# Designing a nanobody against an acyl carrier protein

The target is an acyl carrier protein from Streptosporangiaceae: MQKFTLDDLKRVVGKCLGASEAAELTEESADTPFEKLGLDSLARYEVVTVIQEELRLPIPDDDVDQMATARMVLDYVNGRLAGVAP

The starting nanobody, numbered sequentially along its chain: EVQLVESGGGLVQAGESLRLSCAASGSIANFQMLGWYRQPPGKQREGVAAILKGGTTLYAESVKGRFAISKANAKNTVYLQMNSLRPEDTAVYYCKVYIGGEFYWGQGTQVTVSS

All structures and binding outcomes here are computed predictions, and none has been measured.

## The aromatic residues of CDR3 and their partners

The first design applies p.Leu58Gln/p.Phe103Arg to the starting binder, our initial template. Its Leu58 rests on target Tyr45, and its Phe103 covers target Lys15, Cys16, Glu46 and Val50. Should the binder carry these swaps, its predicted affinity falls. Gln58 still meets Tyr45, but Arg103 touches only Lys15, and binder Gly101 loses its backbone hydrogen bond to that lysine. Lost packing and neighbouring positive charges are likely causes.

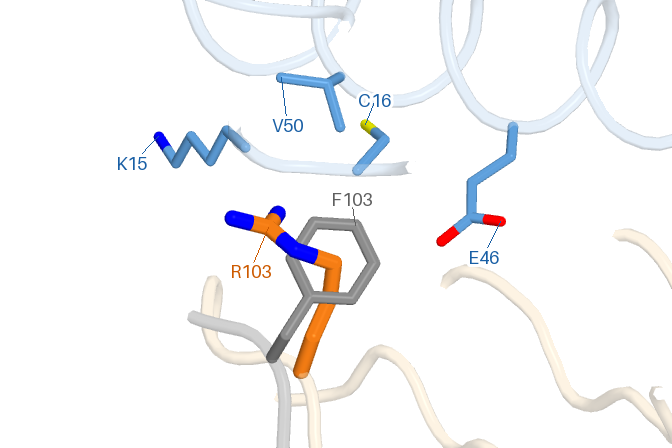
The p.Phe103Arg swap beside target Lys15, Cys16, Glu46 and Val50, with the old side chain gray, the new one orange and target residues blue. The close-ups each come from a single predicted structure, whose polar contacts are dashed; the text goes by what most predictions agree on, which may be fewer bonds.

Next comes p.Gln32Ala/p.Leu52Ile, where binder Gln32 touches target Glu53 and binder Leu52 touches target Tyr45. This pair is flagged as probably tighter than the template, and it becomes the new template. Both residues keep their partners, so the contacts do not explain the gain.

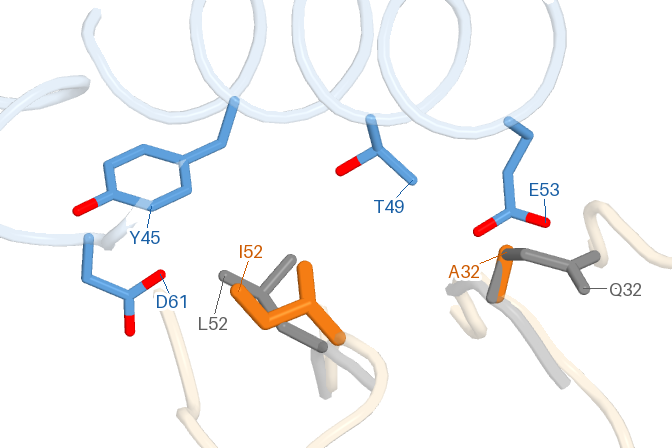
The p.Gln32Ala/p.Leu52Ile swaps with target Tyr45, Thr49, Glu53 and Asp61.

In p.Leu58Phe/p.Tyr98Arg, the binder gives up the leucine on target Tyr45 and a tyrosine lying across target Val50 and Glu53. Predicted binding after these swaps is far weaker. No reliable pose emerges, so there are no new contacts to interpret.

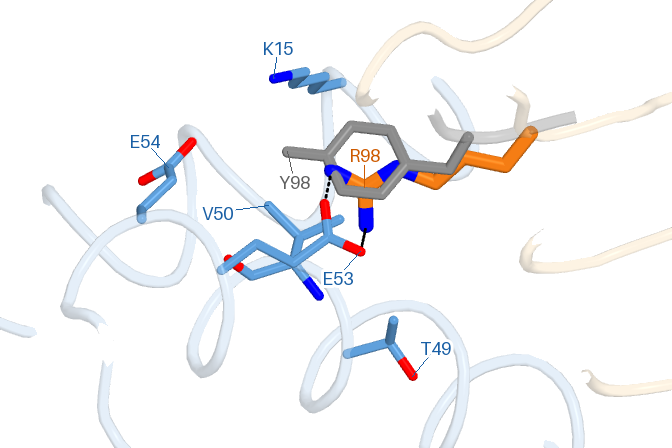
The p.Tyr98Arg swap with target Lys15, Val50 and Glu53.

The design p.Leu58Phe/p.Tyr98Lys replaces the same two residues, this time with lysine at 98. There is reason to expect much weaker binding, and the pose is again uncertain. A flexible cation may be a poor substitute for a ring over target Val50, though Phe58, present in both designs, could also be responsible.

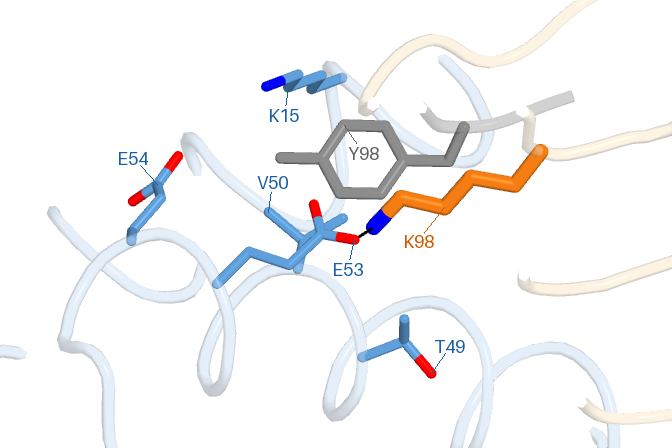
The p.Tyr98Lys swap with target Lys15, Val50 and Glu53.

## CDR1 and CDR2 along the target's Leu42 to Glu53 helix

With p.Met33Phe/p.Gly54Thr, we change a binder methionine lying against target Glu46 and a glycine with no consistent partner. Should the binder carry both, its affinity is expected to rise, and this design becomes the template. Phe33 stays on Glu46, while Thr54 hydrogen-bonds to target Asp61. Binder Tyr98 gains a hydrogen bond to target Lys15, although binder Tyr37 leaves target Leu42. The added bonds and a more rigid side chain at 33 could each help.

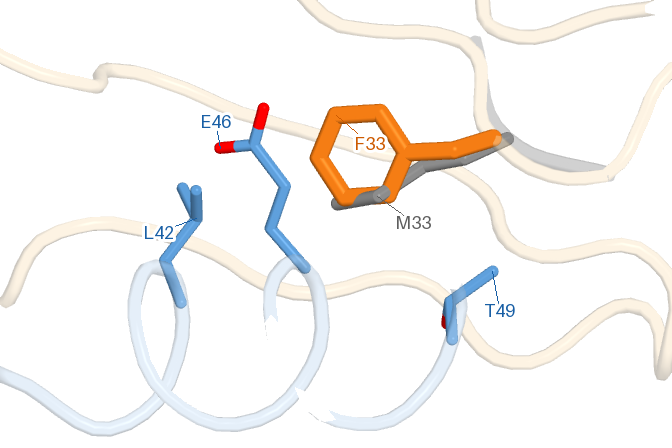
The p.Met33Phe swap with target Leu42, Glu46 and Thr49.

The swaps p.Ala32Ile/p.Tyr59Trp enlarge binder Ala32, which touches target Glu53, and binder Tyr59, which grazes target Leu42. They are flagged as probably looser than the template. Each keeps roughly its old contact, but the hydrogen bonds from binder Thr54 to target Asp61 and binder Tyr98 to target Lys15 disappear. Extra bulk may nudge the binder out of register.

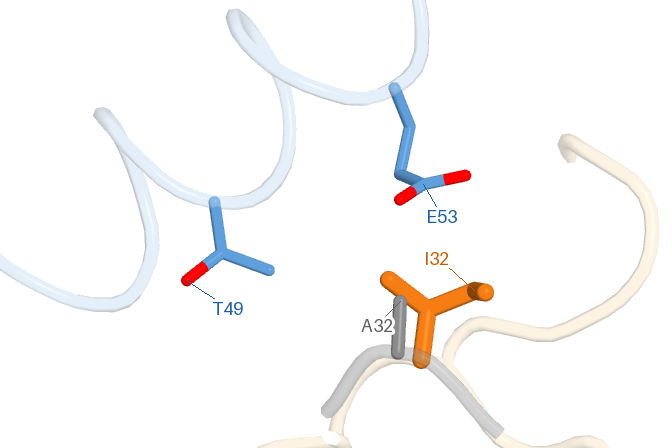
The p.Ala32Ile swap with target Thr49 and Glu53.

The design p.Phe33Val/p.Leu58Gly shrinks the binder's ring on target Glu46 and its leucine, which now spans target Leu42 and Tyr45. Computed binding is much weaker. Val33 reaches Glu46 and target Thr49, and binder Thr56 settles on Tyr45, but Gly58 only brushes Leu42 and binder Tyr98 loses its bond to target Lys15. Stripping away the leucine probably uncovers a hydrophobic patch.

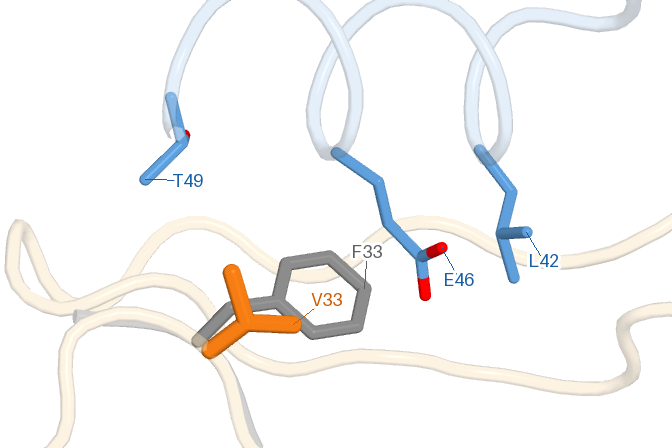
The p.Phe33Val swap with target Leu42, Glu46 and Thr49.

In p.Phe33Asn/p.Leu58Glu, those same two packing residues turn polar. There is reason to expect weaker binding. Asn33 trades target Glu46 for Thr49. Glu58 keeps target Leu42 and Tyr45 and hydrogen-bonds to target Ser41, but sits near the like-charged target Asp65, while binder Ala50 loses Leu42. The new bond apparently cannot offset repulsion and lost hydrophobic surface.

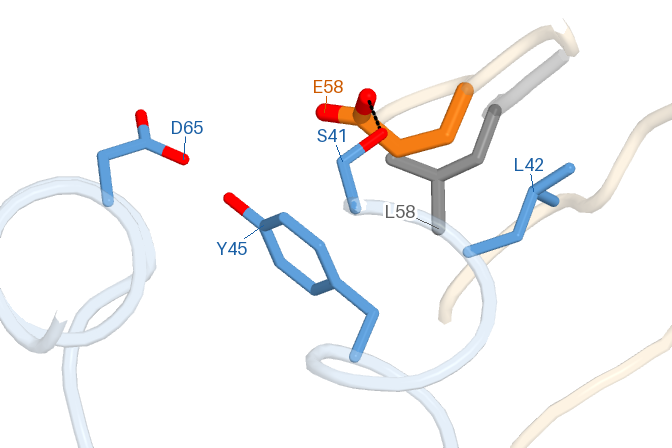
The p.Leu58Glu swap with target Ser41, Leu42, Tyr45 and Asp65.

Next, p.Ala50Leu/p.Lys53Arg alters binder Ala50, which touches target Leu42, and binder Lys53, which forms a salt bridge with target Glu53. Should the binder carry this pair, its modelled affinity drops. The bridge survives, Leu50 extends to target Glu46 and binder Phe33 adds target Thr49, yet binder Tyr98 loses its bond to target Lys15. The leucine may crowd a space suited to alanine.

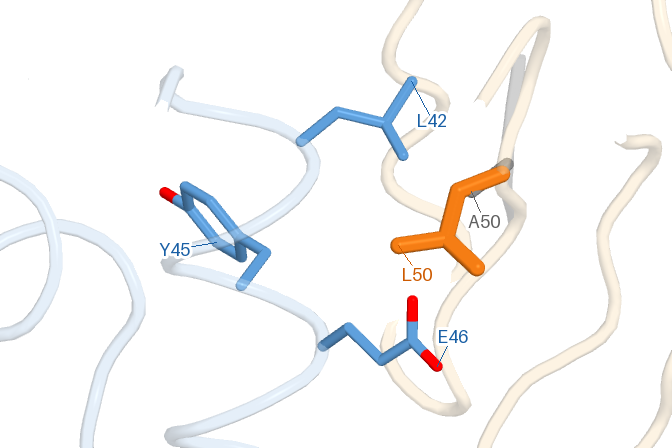
The p.Ala50Leu swap with target Leu42, Tyr45 and Glu46.

## The loop tips and the surface around target Tyr45

In p.Thr56Leu/p.Gly101Leu, binder Thr56 starts with a hydrogen bond to target Asp61, and binder Gly101 with a backbone bond to target Lys15. The pair is flagged as probably tighter, and it takes over as the template. Leu56 exchanges its polar contact for packing on target Tyr45. Leu101 keeps the backbone bond and lies against target Glu53 and Glu54. Either swap may help by burying more surface, since even glutamates offer nonpolar stems.

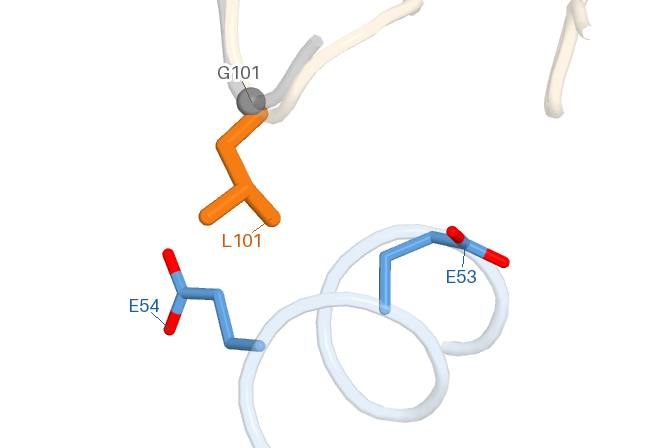
The p.Gly101Leu swap with target Glu53 and Glu54.

The design p.Thr54Tyr/p.Leu56Val replaces the binder threonine bonded to target Asp61 and the new leucine on target Tyr45. Binding after these swaps is predicted to be weaker. Tyr54 finds no stable partner, and Val56 merely skims Asp61. Tyrosine seems too long to reproduce the hydrogen bond, and valine too short to reach Tyr45.

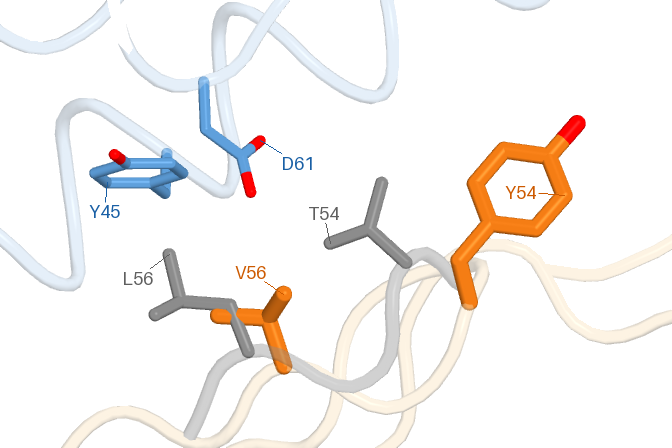
The p.Thr54Tyr/p.Leu56Val swaps with target Tyr45 and Asp61.

With p.Asn30Glu/p.Ile52Leu, we change binder Asn30, which has no regular contact, and binder Ile52, which lies on target Tyr45. There is reason to expect neither stronger nor weaker binding, so the template stays. Glu30 remains free and Leu52 keeps Tyr45, though binder Lys53 loses its bridge to target Glu53. Position 52 appears to accept either isomer, hinting that Ala32 mattered more in their earlier joint gain.

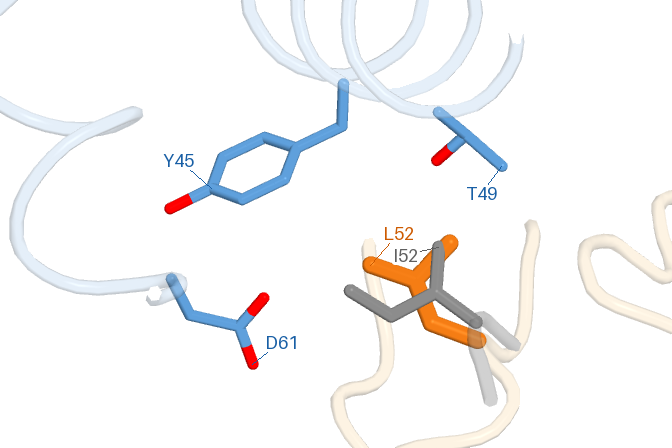
The p.Ile52Leu swap with target Tyr45, Thr49 and Asp61.

The design p.Ala50Val/p.Ile52Leu pairs the same swap at 52 with a change to the binder alanine on target Leu42. Should the binder carry both, its expected affinity falls. Both positions keep their partners, so the contacts offer no explanation. Because Leu52 seemed tolerated just before, Val50 is the likelier cause, consistent with limited room there.

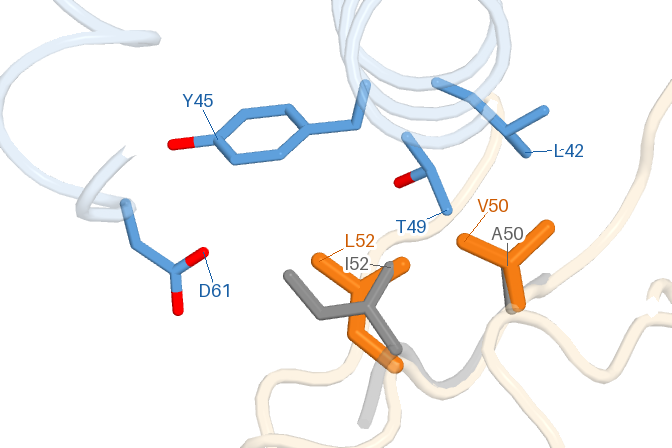
The p.Ala50Val/p.Ile52Leu swaps with target Leu42 and Tyr45.

## CDR3 against target Lys15, Glu46 and Val50

In p.Ala32Ile/p.Tyr98Arg, binder Ala32 initially touches target Glu53, while binder Tyr98 covers target Val50 and Glu53 and bonds to target Lys15. This design is flagged as probably far looser than the template. Ile32 adds target Thr49, but Arg98 retains only Val50, and binder Phe103 loses target Glu46. Arginine forms no salt bridge despite the nearby acids. With Leu58 intact this time, the case for a ring at 98 grows, although Ile32 may share the cost.

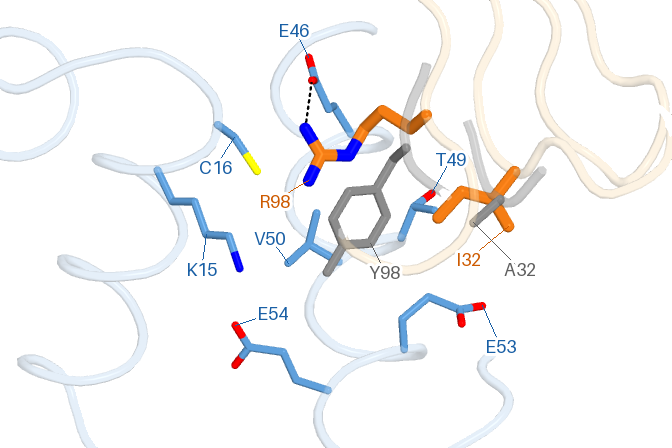
The p.Ala32Ile/p.Tyr98Arg swaps with target Lys15, Thr49, Val50 and Glu53.

Next, p.Ala32His/p.Phe103Asn changes the binder alanine on target Glu53 and the ring spanning target Lys15, Cys16, Glu46 and Val50. Modelled binding is weaker. His32 keeps Glu53, but Asn103 hardly reaches Lys15. Binder Phe33 and Tyr98 pick up target Thr49, and binder Gln44 hydrogen-bonds to target Ser20. These additions apparently cannot replace the ring's broad coverage.

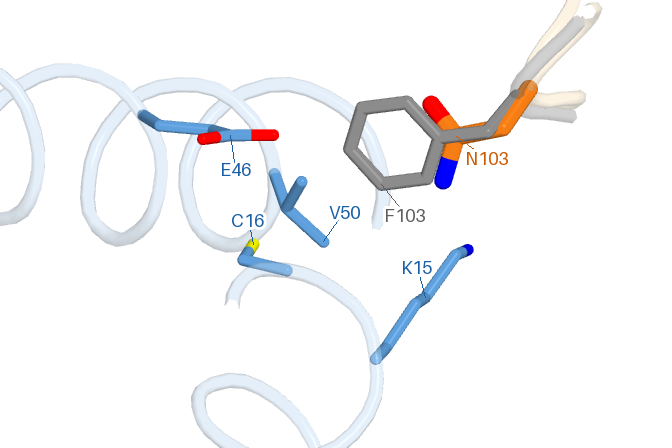
The p.Phe103Asn swap with target Lys15, Cys16, Glu46 and Val50.

The design p.Tyr98Pro/p.Phe103Leu replaces both binder rings that share target Lys15 and Val50. There is reason to expect far weaker binding. Pro98 only grazes target Thr49 and Val50, and Leu103 keeps just Lys15. Binder Lys53 and Leu101 both lose target Glu53, while binder Phe33 gains target Tyr45 and Thr49. Besides covering less surface, proline may distort the CDR3 backbone.

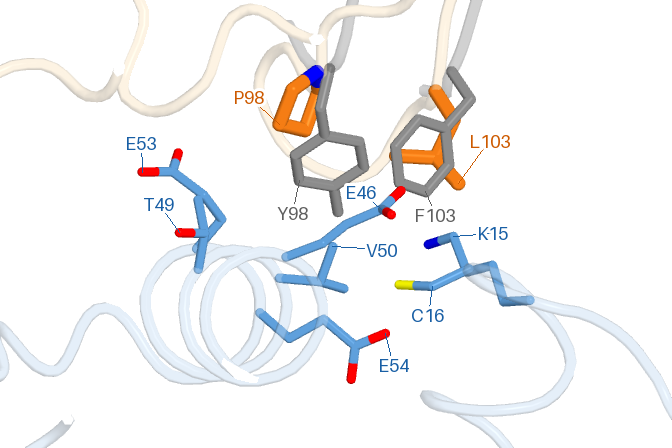
The p.Tyr98Pro/p.Phe103Leu swaps with target Lys15, Glu46, Val50 and Glu53.

With p.Tyr98Phe/p.Phe103Leu, the same two residues change, but 98 loses only its hydroxyl. Should the binder carry these swaps, its predicted affinity falls, though less than with proline. Phe98 still covers target Val50 and Glu53 but cannot bond to target Lys15. Leu103 again touches only Lys15, and binder Tyr37 regains target Leu42. Since both designs share Leu103, their difference isolates the advantage of phenylalanine over proline at 98.

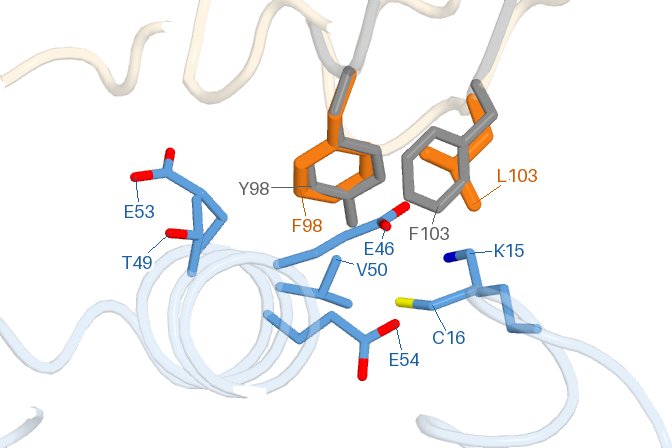
The p.Tyr98Phe/p.Phe103Leu swaps with target Lys15, Glu46, Val50 and Glu53.

The swaps p.Lys53Ser/p.Lys96His remove two binder lysines. Lys53 pairs with target Glu53, while Lys96 pairs with target Glu46 and hydrogen-bonds to the backbone of target Cys16. The design is flagged as probably much looser. Ser53 has no lasting contact, and His96 touches and hydrogen-bonds to Glu46 but misses Cys16. Binder Ala50, Thr54 and Phe103 each lose some packing, despite new contacts from binder Phe33 to target Tyr45 and binder Gly47 to target Asp40. Both salt bridges are gone, and the one at 96 may matter more, since the other vanished earlier at little apparent cost.

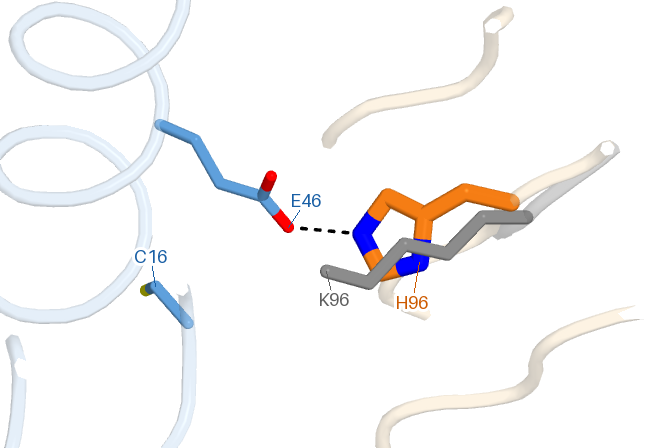
The p.Lys96His swap with target Cys16 and Glu46.

## The whole interface

The best design carries p.Gln32Ala/p.Met33Phe/p.Leu52Ile/p.Gly54Thr/p.Thr56Leu/p.Gly101Leu. It is predicted to bind far better than the starting nanobody, with a confidently modelled interface.

Its sequence is: EVQLVESGGGLVQAGESLRLSCAASGSIANFAFLGWYRQPPGKQREGVAAIIKTGLTLYAESVKGRFAISKANAKNTVYLQMNSLRPEDTAVYYCKVYIGLEFYWGQGTQVTVSS

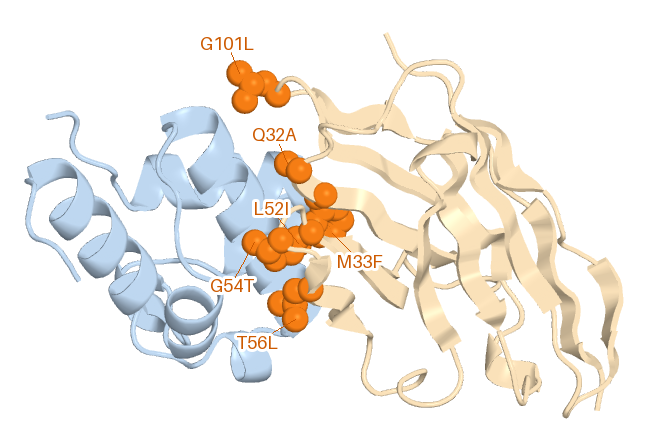
The final complex, with the target pale blue, the binder pale orange and side chains that differ from the start as orange spheres.

The predictions favor a binder that combines broad hydrophobic coverage with a few well-placed polar groups. In CDR3, that means Tyr98 and Phe103 over target Val50 and Lys15, with Leu101 against target Glu53 and Glu54. Target Glu46 is best met by binder Lys96, a hydrogen bond from binder Tyr37 and the ring of binder Phe33.

In CDR2, they favor aliphatic side chains at 52, 56 and 58 around target Tyr45, with Leu58 also covering target Leu42. Binder Thr54 supplies a short hydrogen-bond donor for target Asp61, and binder Lys53 a positive charge for target Glu53. Binder positions 32 and 50 fare best as alanine.

Because swaps came in pairs, individual preferences remain inferences. Still, the predictions argue against replacing either CDR3 ring, removing Lys96, adding bulk at 32 or 50, or making 58 tiny or polar. They also discourage like charges near target Lys15 or Asp65, and adding cations in place of packing residues simply because the target is acidic.